User: The target is an Arm DNA-binding domain-containing protein from Flavobacteriaceae.

Target sequence: MRTNATFSVLFWVYSQRTKNNEAPLYVRISVNRKKLNISLKRKVEVNRWDSVKQRVRGTGTKARDLNLFLDQEHARLVQIYQEIRYQGKVISPENIKARYFKEDQNLFTFEDLFLYHNENMFSKLKNNTSRLYLTSQNYIRLFLKKEYNRKNYYLGDLDYSFIIQLGEIRSEFISH

Starting minibinder: MKKKHYPSKFKFFINILKDMIKFVLSMKDVPEAFKKQIKKIIKLIDKVWEDMEEEEKEEKKKKQ

Co-folded model of the target and the binder:
């Protein structure tokens, strides 16, 4: 049992999908009672899996190599958890999964872009220039609310038509 | 179907968005995954811009 009350990692075998005495190996990530399973894209002999130790029995090369892989994956998931916690970001199984697969481009939003920009912009730019950037940021917020009924939007979801629609300035957005 | 006319503010707004992205790309404390993502947005904006300019050029070139 891990001592972090809000985070745990469990390796398990999907024995219902056994083929040729082998079954797929998964990892379950739990954060605050929310759970997410990730395929490790490995198979293990069902008879050799120790579900209590969450490792493969035996001392042969195959068992040793797979158990080393599981040790490495556990350490990697713990490291990802620690990095998110250190950054003060929301911890969820989805955030851990995204970093595990390097899908973090769906975790960054327009508001993240604005935050990074604004924290360093105002010390380097004149007031009129800063006001232009703030006005443009507010236009994006109004556009997202009107066109997508959202307060924010993932940067990874942007496409060609989004840029066209965003760049078509409507008078009601400008007159504010 | 092509839009009839892009307002002059389209170029201005899109350039401001690009400038925000370029400023963030110049920062040292930004995660590399974030920089990689916002570089893709610059490429996307440039593609839209190039296509719009090519369409405007074709419209002016000749009246068939």
């Amino acid at each position: 049992m891990r001592t972090n009350a809000t985070f745990s990692v469990l390796f398990w075998v999907y024995s219902q999908r056994t083929k040729n005495n082998e079954a797929p190996l998964y990892v379950r990530i739990s954060v605050n009672r929310k759970k997410l399973n990730i395929s490790l894209k490995r198979k293990v002999e069902v008879n050799r899996w120790d579900s209590v130790k969450q490792r493969v029995r035996g001392t042969g090369t195959k068992a040793r190599d797979l158990n080393l892989f599981l040790d490495q994956e556990h350490a990697r998931l713990v490291q990802i958890y620690q990095e998110i916690r250190y950054q003060g970001k929301v911890i969820s199984p989805e955030n851990i999964k995204a970093r595990y697969f390097k899908e973090d481009q769906n975790l960054f939003t327009f508001e993240d872009l604005f935050l990074y920009h604004n924290e360093n912009m105002f010390s380097k730019l004149k007031n009129n220039t800063s006001r232009l950037y703030l006005t443009s940021q507010n236009y994006i917020r109004l556009f997202l609310k009107k066109e997508y009924n959202r307060k924010n939007y993932y940067l990874g979801d942007l496409d060609y038509s989004f840029i066209i629609q965003l760049g078509e300035i409507r008078s009601e957005f400008i007159s504010h | 179907m092509k839009k009839k006319h892009y307002p002059s503010k389209f170029k201005f707004f899109i350039n401001i968005l690009k400038d925000m992205i370029k400023f963030v790309l110049s920062m040292k404390d930004v995660p590399e995954a974030f920089k990689k993502q916002i570089k893709k947005i610059i490429k996307l904006i440039d593609k839209v811009w190039e296509d719009m300019e090519e369409e405007e050029k074709e419209e002016k070139k000749k009246k068939q």

Reply: All structures and binding effects discussed here are computed predictions, not measurements.

User: The first step makes V48T and D51S in the binder. V48 touches the target's Y160, I163 and I164, and D51 hydrogen-bonds to Y160. What happens?

Reply: Predicted binding is unchanged, so the starting design remains the baseline. Threonine, shaped like valine, keeps all three target partners. S51 only grazes Y160, suggesting that hydrogen bond is dispensable.

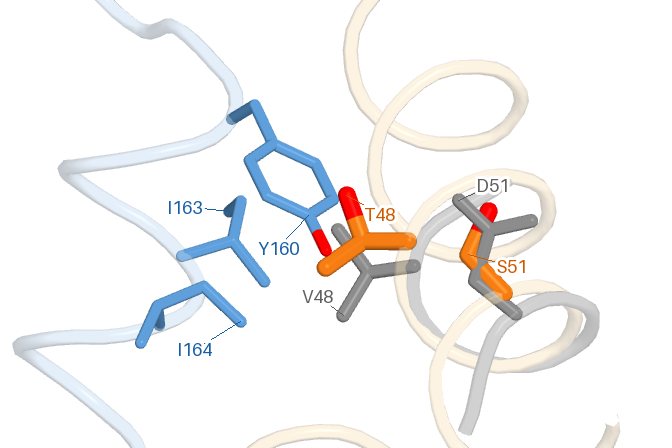
V48T and D51S beside target Y160, I163 and I164, with old side chains gray, new ones orange and target residues blue. Throughout, dashed lines are the polar contacts of just the one model drawn; the text goes by what most predictions agree on, which may be fewer bonds.

User: What about M20K and F34R? M20 sits among target F114, H117, Y133 and Q137, and F34 among F108, D112, L113, Y116 and L155.

Reply: The pair brings a large predicted loss, and the binder cannot be placed reliably. Putting charges into two largely hydrophobic sites is probably costly, though either mutation could be responsible.

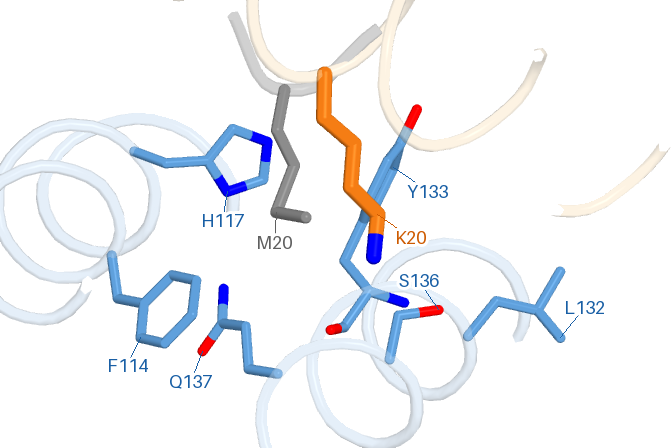
M20K laid onto the earlier pose, near target F114, H117, Y133 and Q137.

User: Next are F13S and Q37Y. F13 contacts target S136, Y139, I140 and L166; Q37 touches F108 and L155 and hydrogen-bonds to Q105's backbone.

Reply: These are predicted to be neutral. S13 just brushes Y139, while Y37 keeps F108 and L155 and hydrogen-bonds to G156's backbone. Either the F13 ring is expendable here or the tyrosine compensates.

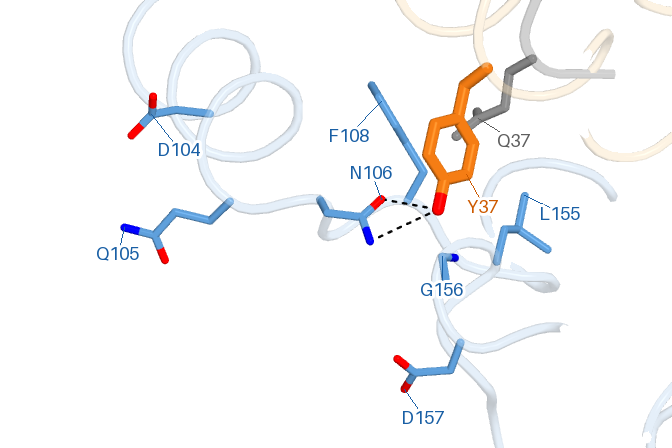
Q37Y near target Q105, F108, L155 and G156.

User: And A33H with I41L? A33 rests on target F108, and I41 on L155 and L158.

Reply: Computed binding holds steady. H33 still meets F108, and L41 keeps only L158, so neither site seems to demand an exact shape.

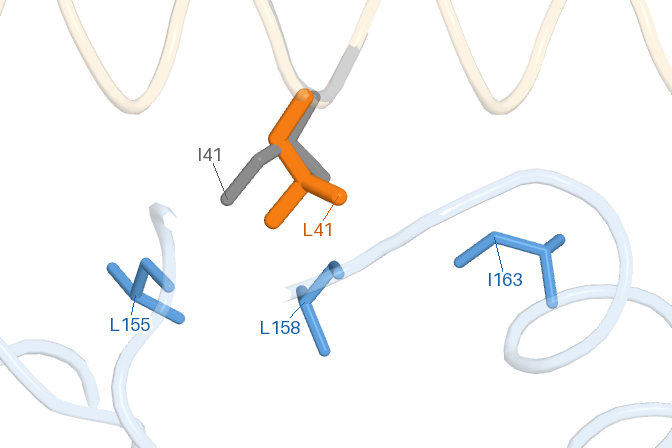
I41L beside target L155, L158 and I163.

User: How do F10R and I16Q fare? F10 lies against target G167, and I16 against L132 and Y133.

Reply: They are expected to help, and both enter the baseline. R10 skims G167 and E168. Q16 touches Y133 and hydrogen-bonds to S136, while binder D19 gains a hydrogen bond to Y133. Polar partners may suit these target hydroxyls, but neither mutation is tested alone.

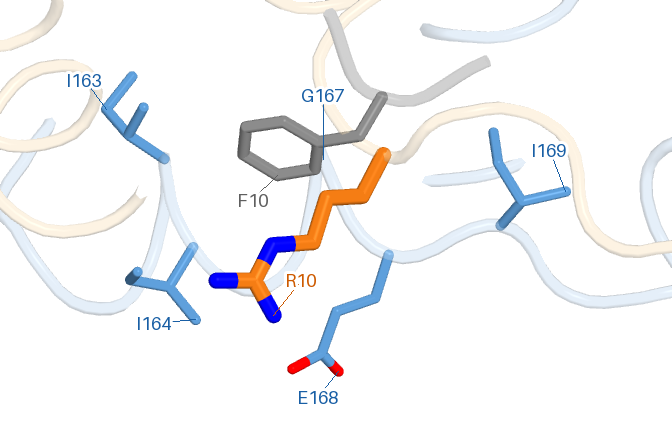
F10R near target G167, E168 and I169.

User: Now F13W, F34R, I41K and D51S. F13 touches target S136, Y139 and I169, F34 fills its site between F108 and Y116, I41 meets L155 and L158, and D51 bonds to Y160.

Reply: Predicted binding stays level, and the baseline stands. W13 keeps S136 and Y139, and S51 bonds to Y160. R34 forms a salt bridge with D112 and hydrogen-bonds to Y116 and L107's backbone; K41 bonds to the G156 and L158 backbone. These polar contacts may replace lost packing. Since R34 is tolerated here, M20K becomes the likelier cause of the earlier loss.

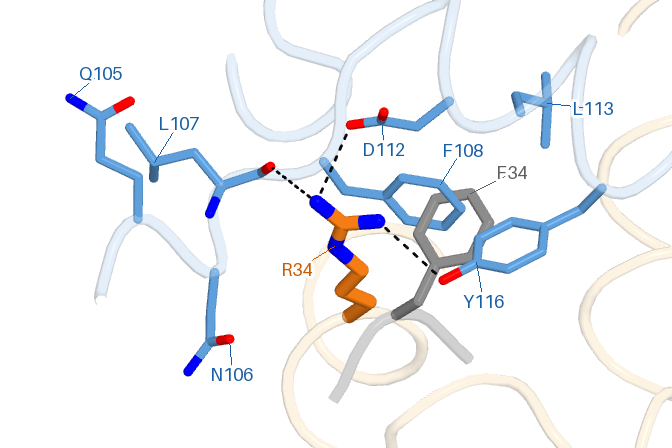
F34R among target L107, F108, D112 and Y116.

User: What do M27L and L44Y do? M27 touches target Y116 and N120; L44 touches L158, D159, Y160 and I163.

Reply: The predicted effect is neutral. L27 retains N120, and Y44 retains D159 and Y160, so some of the original packing appears optional.

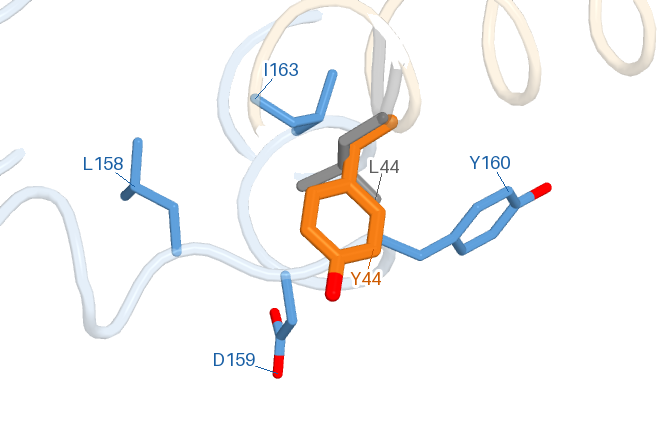
L44Y beside target L158, D159, Y160 and I163.

User: Consider F13I, L17S, M27L and F34Y. F13 contacts target S136, Y139 and I169, L17 contacts F110, M27 meets Y116 and N120, and F34 occupies its usual site.

Reply: Computed binding goes down sharply. I13 and L27 still touch the target, but S17 loses F110, Y34 keeps only F108 and Y116, and binder Q16 loses its bond to S136. Weaker hydrophobic anchoring at 17 and 34 is plausible, though no mutation is isolated.

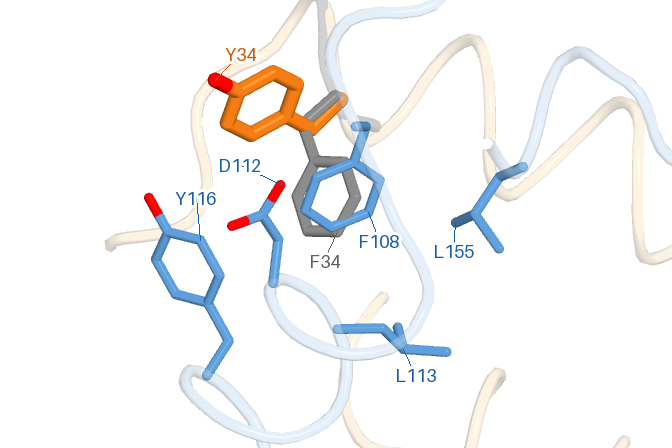
F34Y among target F108, D112, L113, Y116 and L155.

User: What about I41M and L44D? I41 touches target L155 and L158, and L44 spans L158, D159, Y160 and I163.

Reply: This step is expected to hurt. M41 keeps both partners and adds F110, whereas D44 merely grazes I163. Aspartate is the likelier problem, being short and negatively charged beside the target's D159.

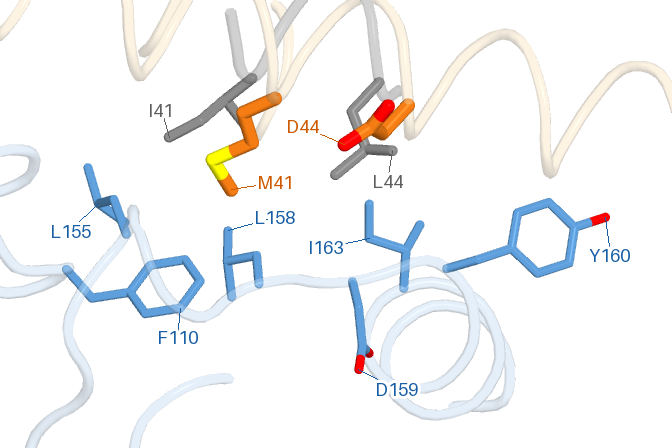
L44D and I41M near target F110, L155, L158, D159 and I163.

User: Next come I21F, F23T, A33G and V48I. I21 touches target L113; F23 touches H117, N120, M121, K124 and L125; A33 meets F108; and V48 meets Y160, I163 and I164.

Reply: Predicted binding is improved, and all four join the baseline. F21 reaches both L113 and L155. T23 keeps H117 and N120, G33 has little contact with F108, and I48 keeps Y160 and I163. The larger ring may better fill the space between the two leucines, but the gain belongs to the group.

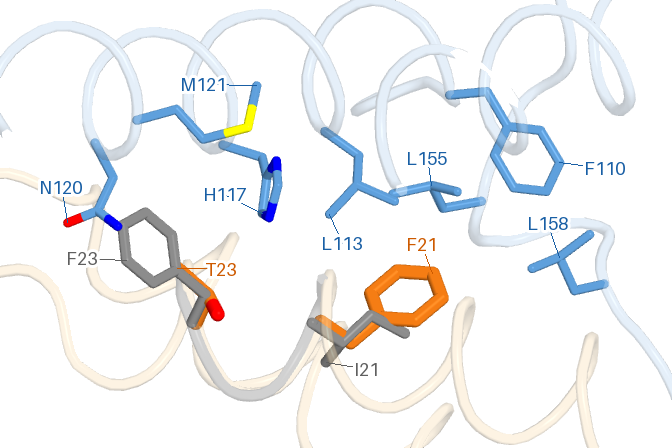
F23T and I21F near target L113, H117, N120 and L155.

User: And Y6F, D29A, P31R and I41V? Y6 has no stable partner, D29 brushes target Y116, P31 touches F108 and Y116, and I41 touches L155 and L158.

Reply: There is no predicted gain or loss. F6 stays free, A29 grazes Q79 and E83, and V41 keeps L158. R31 hydrogen-bonds to Q79 and forms a salt bridge with E103, but repulsion from the target's nearby R76 may offset that.

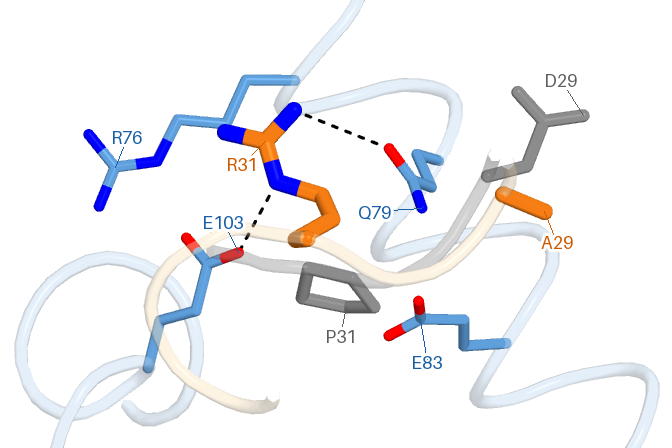
P31R and D29A, with the old binder laid onto the new pose, near target R76, Q79, E83 and E103.

User: How about K9I, Q16E, T23V and Q37V? K9 lacks a steady contact, Q16 bonds to target S136, T23 touches H117 and N120, and Q37 touches L155.

Reply: Computed binding hardly moves. I9 reaches S171, V23 keeps both partners, and V37 meets Q105 and L155. E16 preserves the S136 hydrogen bond, so an acid apparently serves as well as an amide.

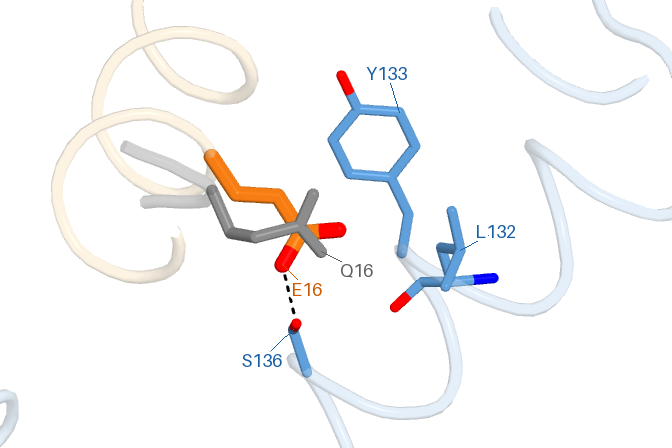
Q16E beside target L132, Y133 and S136.

User: Now F13S, F21Q, V24L and P31E. F13 contacts target S136, Y139, I140 and L166; F21 contacts L113 and L155; V24 contacts L113, Y116 and H117; and P31 contacts F108 and Y116.

Reply: The set is predicted to be strongly deleterious, leaving no dependable placement of the binder. F13S was tolerated earlier, so a polar residue at 21, crowding at 24 or an acid at 31 may matter more, or the losses may add up.

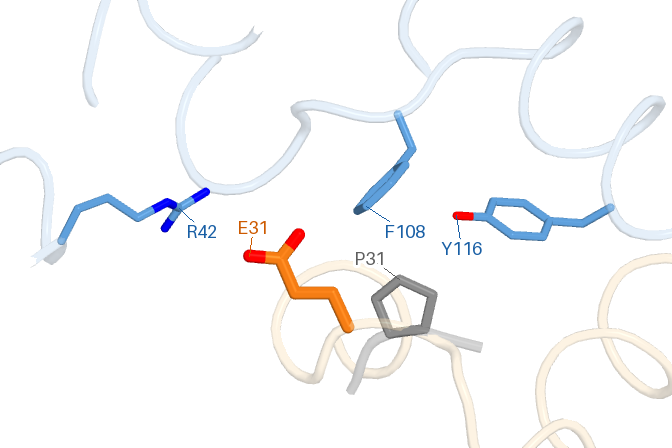
P31E near target R42, F108 and Y116.

User: What of Q37V and K40R? Q37 touches target L155, and K40 has no lasting contact.

Reply: Predicted binding is unchanged. V37 keeps L155, and R40 hydrogen-bonds to the backbone of L155, G156 and L158. Such bonds may do little more than replace bonds to water.

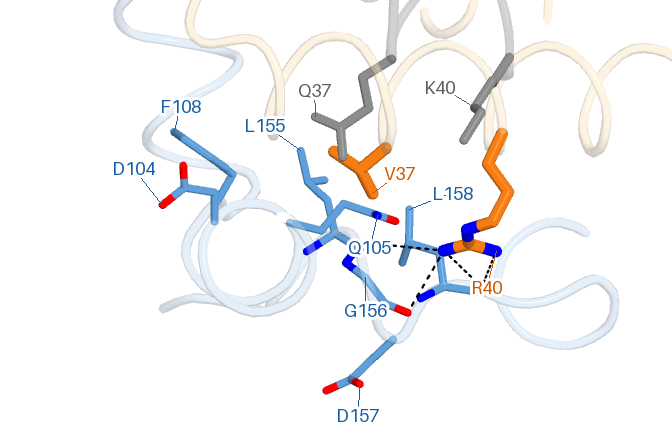
Q37V and K40R near target L155, G156 and L158.

User: And F34N with I41L? F34 contacts target F108, D112, L113, Y116 and L155, and I41 contacts L155 and L158.

Reply: A large predicted loss follows. L41 keeps both partners, but N34 retains only F108, and binder V24 loses L113 and Y116. I41L was tolerated before, which points to F34N. Asparagine probably offers neither phenylalanine's bulk nor arginine's reach to D112.

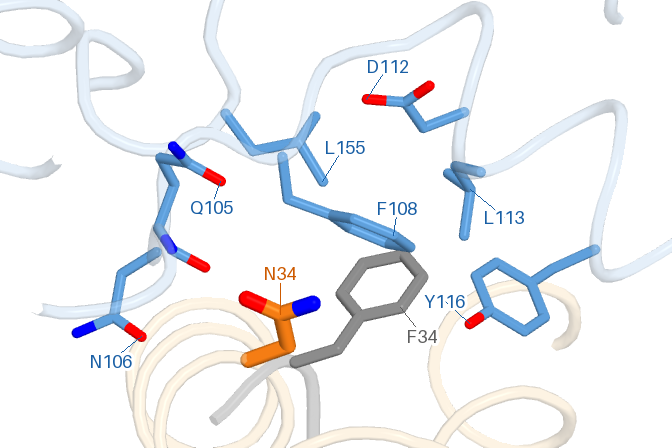
F34N among target F108, D112, L113, Y116 and L155.

User: How do F13L and L44H fare? F13 touches target S136, Y139, I140 and L166, and L44 touches D159, Y160 and I163.

Reply: They come out neutral in the predictions. L13 trades I140 for I169 and I174, suggesting an accommodating site. H44 keeps only I163, which fits the idea that aspartate's charge mattered more than lost packing.

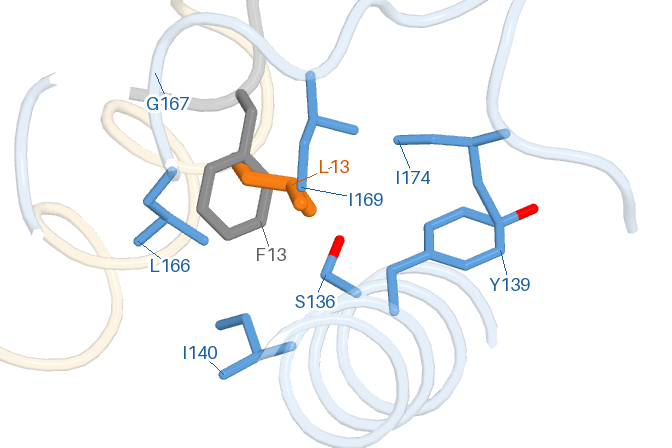
F13L among target S136, Y139, I140, L166, I169 and I174.

User: What about Q37V with I48V? Q37 rests on target L155, and I48 on Y160 and I163.

Reply: Computed binding stays about the same. V37 touches Q105 and L155, and V48 regains I164. This suggests V48I contributed little to the earlier gain.

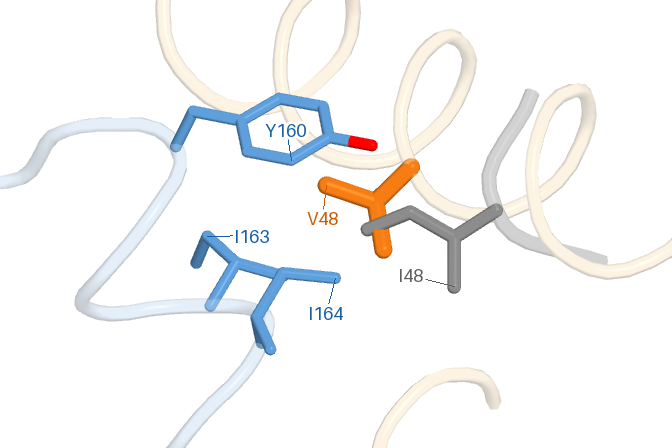
I48V beside target Y160, I163 and I164.

User: Which design is best overall, and what does this target want?

Reply: The best predicted binder carries F10R, I16Q, I21F, F23T, A33G and V48I: MKKKHYPSKRKFFINQLKDMFKTVLSMKDVPEGFKKQIKKIIKLIDKIWEDMEEEEKEEKKKKQ

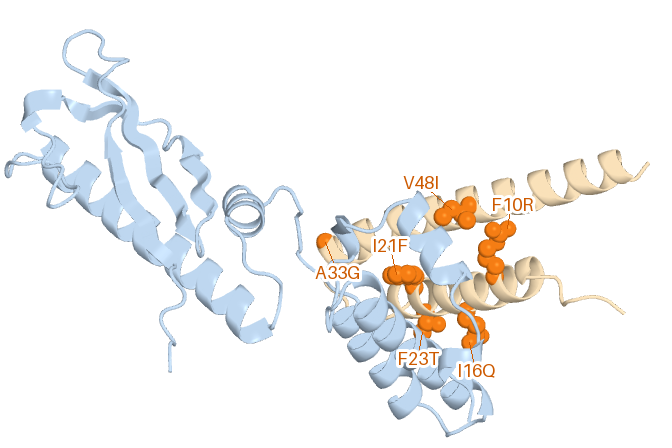
The final complex, with the target pale blue, the binder pale orange and side chains that differ from the start as orange spheres.

The predictions favor a hydrophobic core: binder M20 against target F114, H117 and Y133, and F21, V24 and F34 around L113, Y116 and L155. Phenylalanine is the safest choice at 34, although arginine pairing with D112 is tolerated in one combination. Beside this core, they favor a hydrogen-bonding residue at 16 facing S136. Positions 13, 23, 37, 41 and 48 accept varied side chains, and extra polar bonds from 31 or 40 bring no predicted gain.

They argue against asparagine at 34 and, less certainly, tyrosine there, lysine at 20, aspartate at 44, and polar replacements at 17 or 21. Each of these warnings comes from mutations made in combination.